# A nanobody against an ASCH domain-containing protein

Our target was an ASCH domain-containing protein. The site on it combined helical surfaces, bearing both hydrophobic and acidic side chains, with loops whose backbone was open to hydrogen bonding.

The target sequence: MILFKPHHVDMIKAGAKTQTRRVWKRPRAKIGSVHKVKTELLSPNYHCLIRIVDVHQERLGDISVADVWAEGYQTLDEYAEVWASINGVWDPDQLVYVVSFEVVR

The starting nanobody: QVQLQESGGGLVQPGGSLRLSCAASGDISRFYFLGWYRQSPGKQRELVATIIGRGRAVHVYSVKGRFTISRENAKNAWYLQMNSLKPEDTGVYYCHAVSFKEPDSWGQGTQVTVSS

Every structure and binding effect I describe was predicted by computation, and none was measured. Residues are numbered sequentially along each chain, not by an antibody scheme. All mutations were in the binder, each variant being built on the current lead, the best design up to that point.

## CDR2 and its surroundings

For the p.Arg54Tyr/p.Asp104His variant, predicted affinity declined sharply from that of the starting design. Binder Arg54 had made a backbone hydrogen bond to target Gln74, while binder Asp104, in CDR3, had no steady partner. The variant could not be placed reliably on the target, and neither mutation could be singled out.

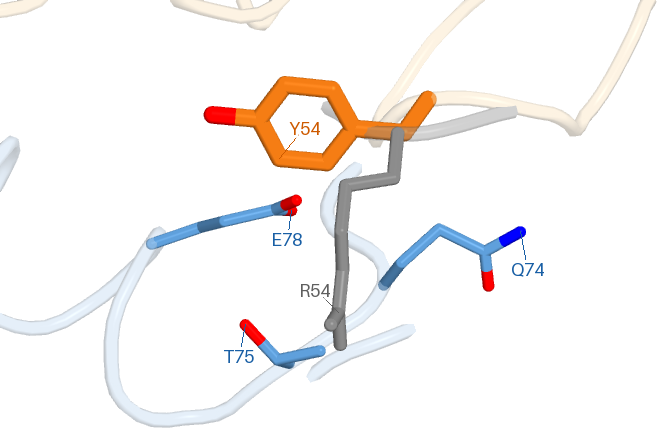
Here is p.Arg54Tyr, with the old side chain gray, the new one orange, and target Gln74, Thr75 and Glu78 blue. The close-ups each come from a single predicted structure, whose polar contacts are dashed; the description keeps to bonds found in a majority of the models.

Introducing p.Arg30Ser/p.Val58Asn gave a steep decline in predicted binding. Binder Arg30, in CDR1, had made no lasting contact, whereas Val58 had rested against target Ala16. Polar asparagine may have suited that methyl group poorly, but with paired mutations and no dependable structure, this was only an inference.

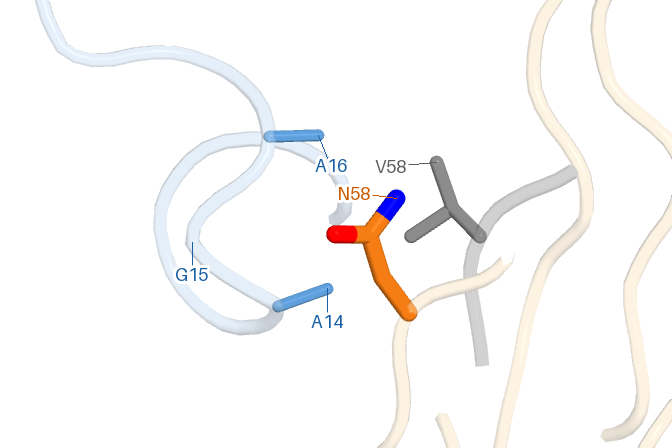
The p.Val58Asn mutation is shown beside target Ala14, Gly15 and Ala16.

Consider p.Ile52Asp/p.Val58Tyr. Relative to the current lead, modelled affinity was greatly lowered. Binder Ile52 had lain against target Gly72 and Tyr73, and no convincing arrangement replaced the old one. Burying a charge there could have been costly, as could fitting a large ring beside target Ala16.

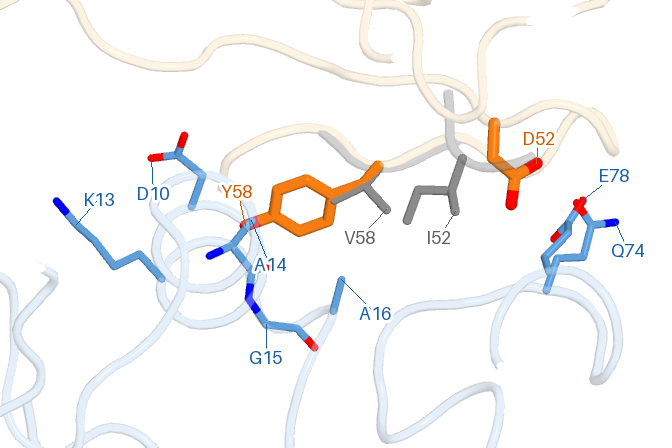
The p.Ile52Asp/p.Val58Tyr variant is laid onto the earlier design's pose, near target Asp10, Ala16, Gln74 and Glu78.

What happened to predicted binding with p.Arg56Phe/p.Phe100Val was that it went far down. Binder Arg56 had hydrogen-bonded to the backbone of target Ala16, Trp69 and Tyr73, which a phenylalanine side chain cannot do. In CDR3, Phe100 had touched target Val82, and valine offered less reach. Either loss might explain why no clear complex emerged.

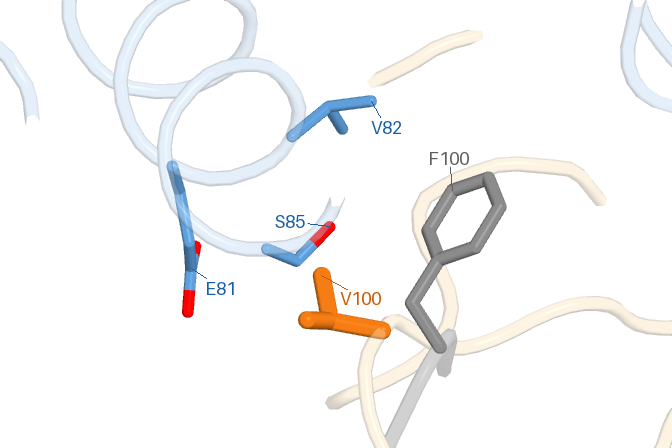
The p.Phe100Val mutation appears with target Glu81, Val82 and Ser85.

The model said p.Ile52Leu greatly weakened the interface with the target. Leucine matches isoleucine in size and greasiness but branches one carbon farther out, and that alone left the binder's position uncertain. The fit against target Gly72 and Tyr73 apparently depended on shape as well as hydrophobicity.

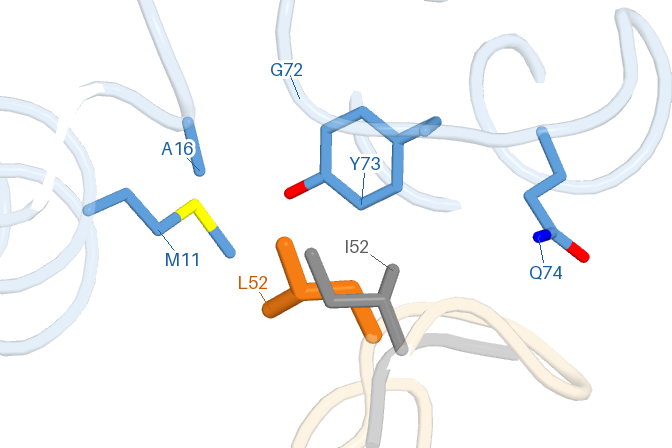
This view shows p.Ile52Leu among target Met11, Ala16, Gly72, Tyr73 and Gln74.

With p.Ile52Leu/p.Val58Asn, binding was expected to decrease severely relative to the current lead. The old contacts with target Gly72, Tyr73 and Ala16 gave way to an unresolved interface. Since the leucine had been so damaging alone, this told us little about the asparagine.

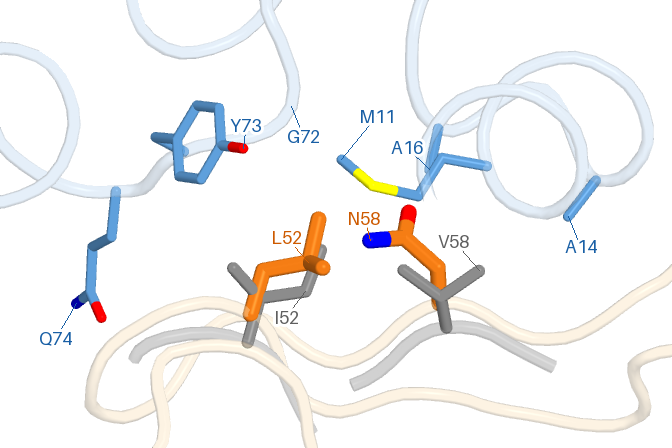
Both mutations of p.Ile52Leu/p.Val58Asn are drawn near target Met11, Ala16, Gly72 and Tyr73.

## The aromatic pair in CDR1

For the p.Tyr32Lys/p.Phe33Asp variant, computed affinity declined steeply. Binder Tyr32 had leaned on target Glu78 and Val82, and binder Phe33 on target His7, Met11 and Tyr73. No trustworthy placement remained, plausibly because charged side chains were poor substitutes for rings covering a partly hydrophobic surface.

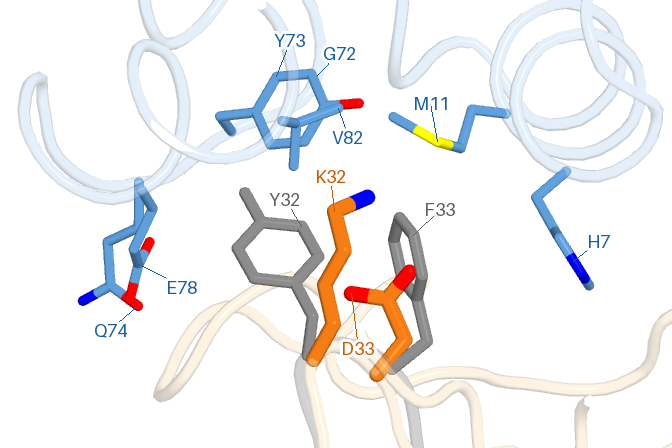
The p.Tyr32Lys/p.Phe33Asp variant is overlaid on the earlier design's pose, with target His7, Met11, Tyr73, Glu78 and Val82.

Introducing p.Phe33Ile brought a large decline in predicted binding. The position stayed hydrophobic, yet the binder found no well-defined seat. A shorter, branched side chain probably could not span target His7, Met11 and Tyr73 as the flat ring had.

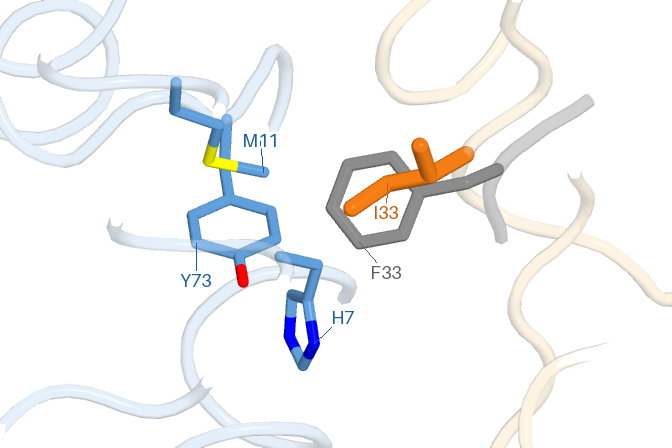
Here p.Phe33Ile is seen with target His7, Met11 and Tyr73.

## The CDR2 arginines

Consider next p.Arg54Glu/p.Arg56Ser. Against the current lead, predicted affinity was much lowered, and the bound geometry became unclear. Serine was presumably too short to reach the target backbone groups that binder Arg56 had held. Replacing positive charge with negative near target Glu78 may also have hurt.

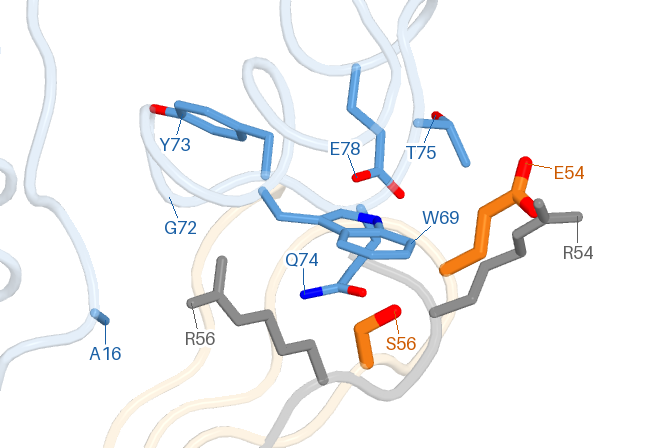
The p.Arg54Glu/p.Arg56Ser pair is shown with target Ala16, Trp69, Tyr73, Gln74 and Glu78.

With p.Arg56Gly/p.Asp104Asn, computed binding went down heavily. Glycine left no side chain to bond with the target's backbone or lie against its Trp69, and no reliable complex was obtained. Binder Asp104 had lacked steady contacts, so I suspected the missing arginine, though this variant did not isolate it.

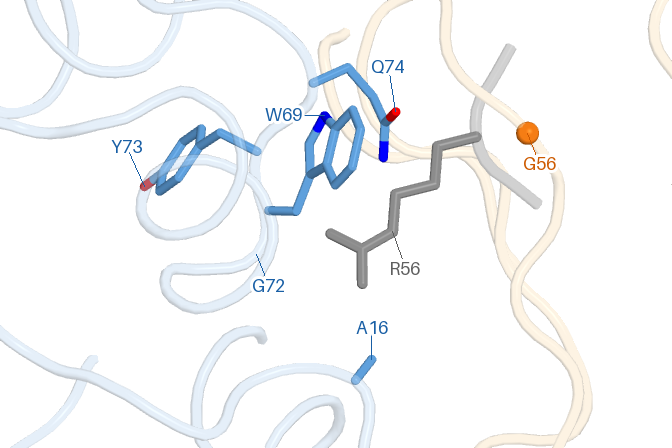
This close-up shows p.Arg56Gly with target Ala16, Trp69, Gly72, Tyr73 and Gln74.

## CDR1, CDR3 and the target's helices

According to the model, p.Tyr32Phe/p.Val98Gln weakened the interface drastically. The binder's ring beside target Glu78 and Val82 lost its hydroxyl, while the CDR3 valine touching target His7 became longer and polar. Without a credible structure, I could not tell which mattered more.

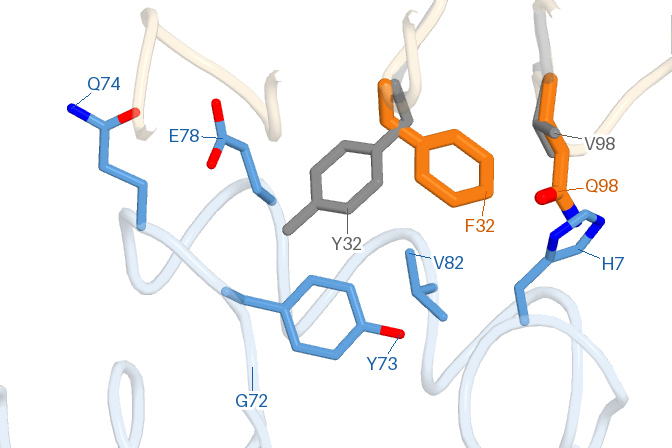
The p.Tyr32Phe/p.Val98Gln variant is superimposed on the earlier design's pose, beside target His7, Tyr73, Glu78 and Val82.

Once p.Tyr32Glu was in place, binding was expected to fall far below that of the current lead, still the starting design. The mutation removed the ring against target Val82 and brought a negative charge toward target Glu78. Lost packing and repulsion were both plausible causes, although the new contacts could not be established.

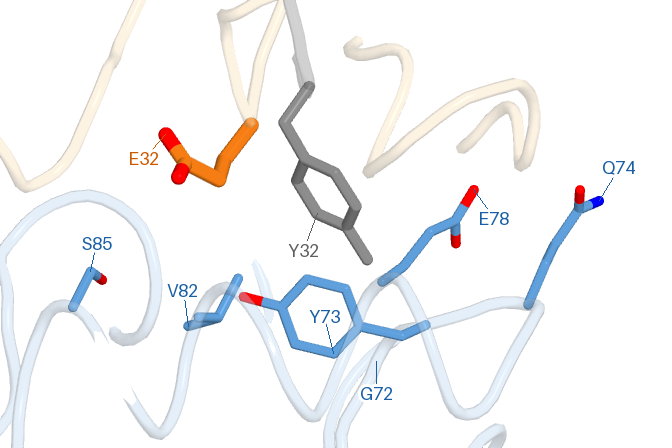
The p.Tyr32Glu mutation is drawn near target Tyr73, Glu78, Val82 and Ser85.

For the p.Ala57Ile/p.Phe100Tyr variant, predicted affinity improved, and it became the current lead. Binder Tyr100 kept the contact with target Val82 and added one with Glu81, while CDR2 position 57 had no steady contact before or after. Elsewhere, binder Tyr32 gained packing and a hydrogen bond with target His7, binder Ile52 reached target Met11, and binder Arg54 lost its backbone bond to target Gln74. A ring with a polar tip may have suited the boundary between the target's valine and glutamate, but neither mutation could claim the credit alone.

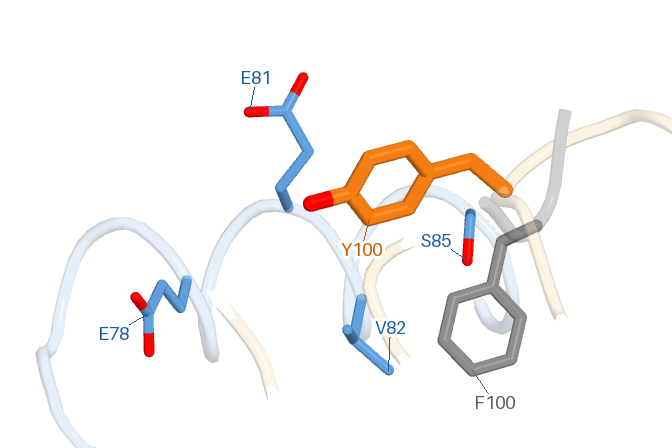
Here is p.Phe100Tyr with target Glu78, Glu81, Val82 and Ser85.

Introducing p.Arg30Ser gave an improvement in predicted binding, and the mutation was carried forward. Neither side chain touched the target consistently, so the contacts did not explain the gain. The result pointed toward p.Val58Asn as the trouble in the earlier pairing, although the lead had changed in between.

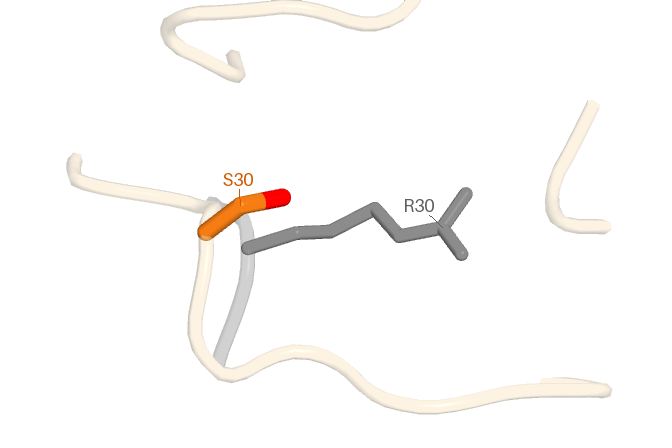
The p.Arg30Ser mutation is shown with no target residue close enough to draw.

## CDR2 and the loop around target Gln74

Now take p.Arg56Leu. Relative to the current lead, modelled affinity was sharply lowered. In that lead, binder Arg56 had hydrogen-bonded to the backbone of target Ala16, Trp69 and Gly72 while nestling against the latter two. Leucine offered hydrophobic bulk without side-chain donors, and the binder's placement became doubtful. As with phenylalanine, serine and glycine, the likely deficit was arginine's combination of reach and hydrogen bonding.

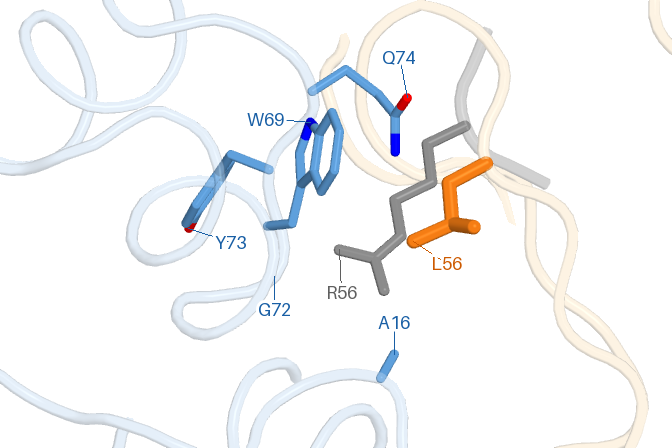
This view shows p.Arg56Leu among target Ala16, Trp69, Gly72, Tyr73 and Gln74.

What happened with p.Gly55Asp was that predicted binding went up, making this variant the current lead. The glycine had only grazed target Gln74, whereas aspartate hydrogen-bonded to it through both backbone and side chain. Binder Arg54 regained its backbone bond to target Gln74 and gave up one to Glu78. Binder Arg56 also settled against target Gln74, losing its bond and packing with Gly72. The gain plausibly came from this closer engagement of the glutamine, whose amide can donate a hydrogen bond to a carboxylate.

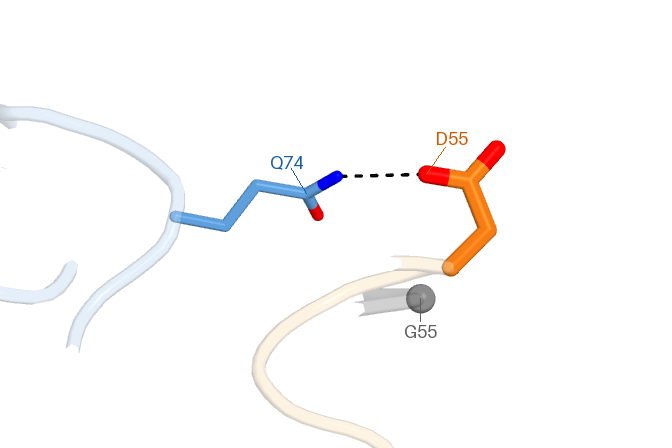
The p.Gly55Asp mutation appears beside target Gln74.

## CDR1 against target His7 and Met11

The model said p.Phe33Leu weakened the interface, so the lead was unchanged. Binder Phe33 had touched target His7 and Met11, but leucine reached only His7. Binder Tyr32 also lost its packing against that histidine, though binder Ile52 picked up target Gly72. Like isoleucine before it, leucine seemed unable to cover the same surface as the ring.

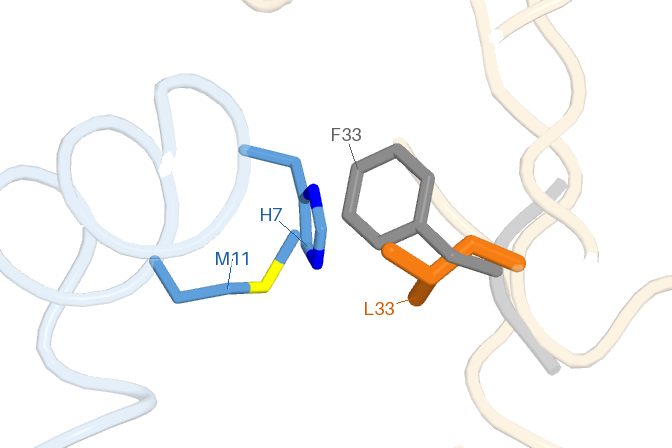
Here p.Phe33Leu is drawn with target His7 and Met11.

With p.Tyr32Trp, binding was expected to decrease relative to the current lead. Tryptophan kept the packing against target His7, Tyr73 and Val82 and even added Met11, but tyrosine's hydrogen bond to His7 was gone. The extra contact apparently did not repay the loss of a well-placed hydroxyl.

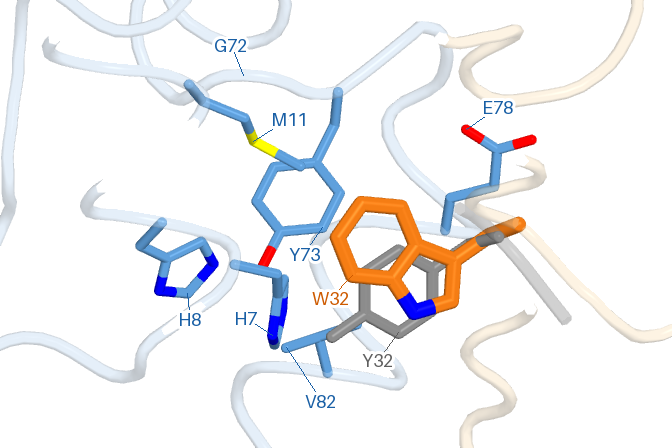
The p.Tyr32Trp mutation is shown among target His7, Met11, Tyr73 and Val82.

## The interface as a whole

The best design overall carried p.Arg30Ser/p.Gly55Asp/p.Ala57Ile/p.Phe100Tyr. It was predicted to bind far better than the starting nanobody, with a confidently modelled interface.

Its sequence: QVQLQESGGGLVQPGGSLRLSCAASGDISSFYFLGWYRQSPGKQRELVATIIGRDRIVHVYSVKGRFTISRENAKNAWYLQMNSLKPEDTGVYYCHAVSYKEPDSWGQGTQVTVSS

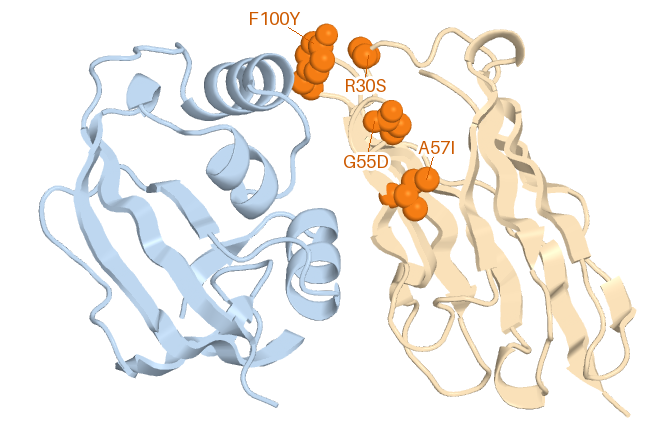
The final complex has the target in pale blue and the binder in pale orange, with side chains that differ from the start as orange spheres.

So what did this target want from a binder? In CDR1, the predictions favored particular aromatics: Tyr32, hydrogen-bonding to target His7 and covering Tyr73 and Val82, and Phe33, against target His7 and Met11. In CDR2, they favored Ile52 against target Met11 and Tyr73, Asp55 as a partner for target Gln74, and Arg56 reaching the target's backbone. Serine was preferred to arginine at binder position 30, for no evident reason.

The favored design also placed small hydrophobic valines at binder positions 58 and 98 against target Ala16 and His7, respectively, and Tyr100, which arrived together with Ile57, against target Glu81 and Val82. Framework Tyr37 and Leu47 held target Asp10 but were never varied.

The predictions argued against shortening binder Arg56 or removing its donors, exchanging Phe33 for an aliphatic residue, putting an acid or a larger ring at position 32, and reshaping Ile52 even to leucine. Asparagine and tyrosine at binder position 58 also looked unfavorable, although they were only tried alongside other mutations.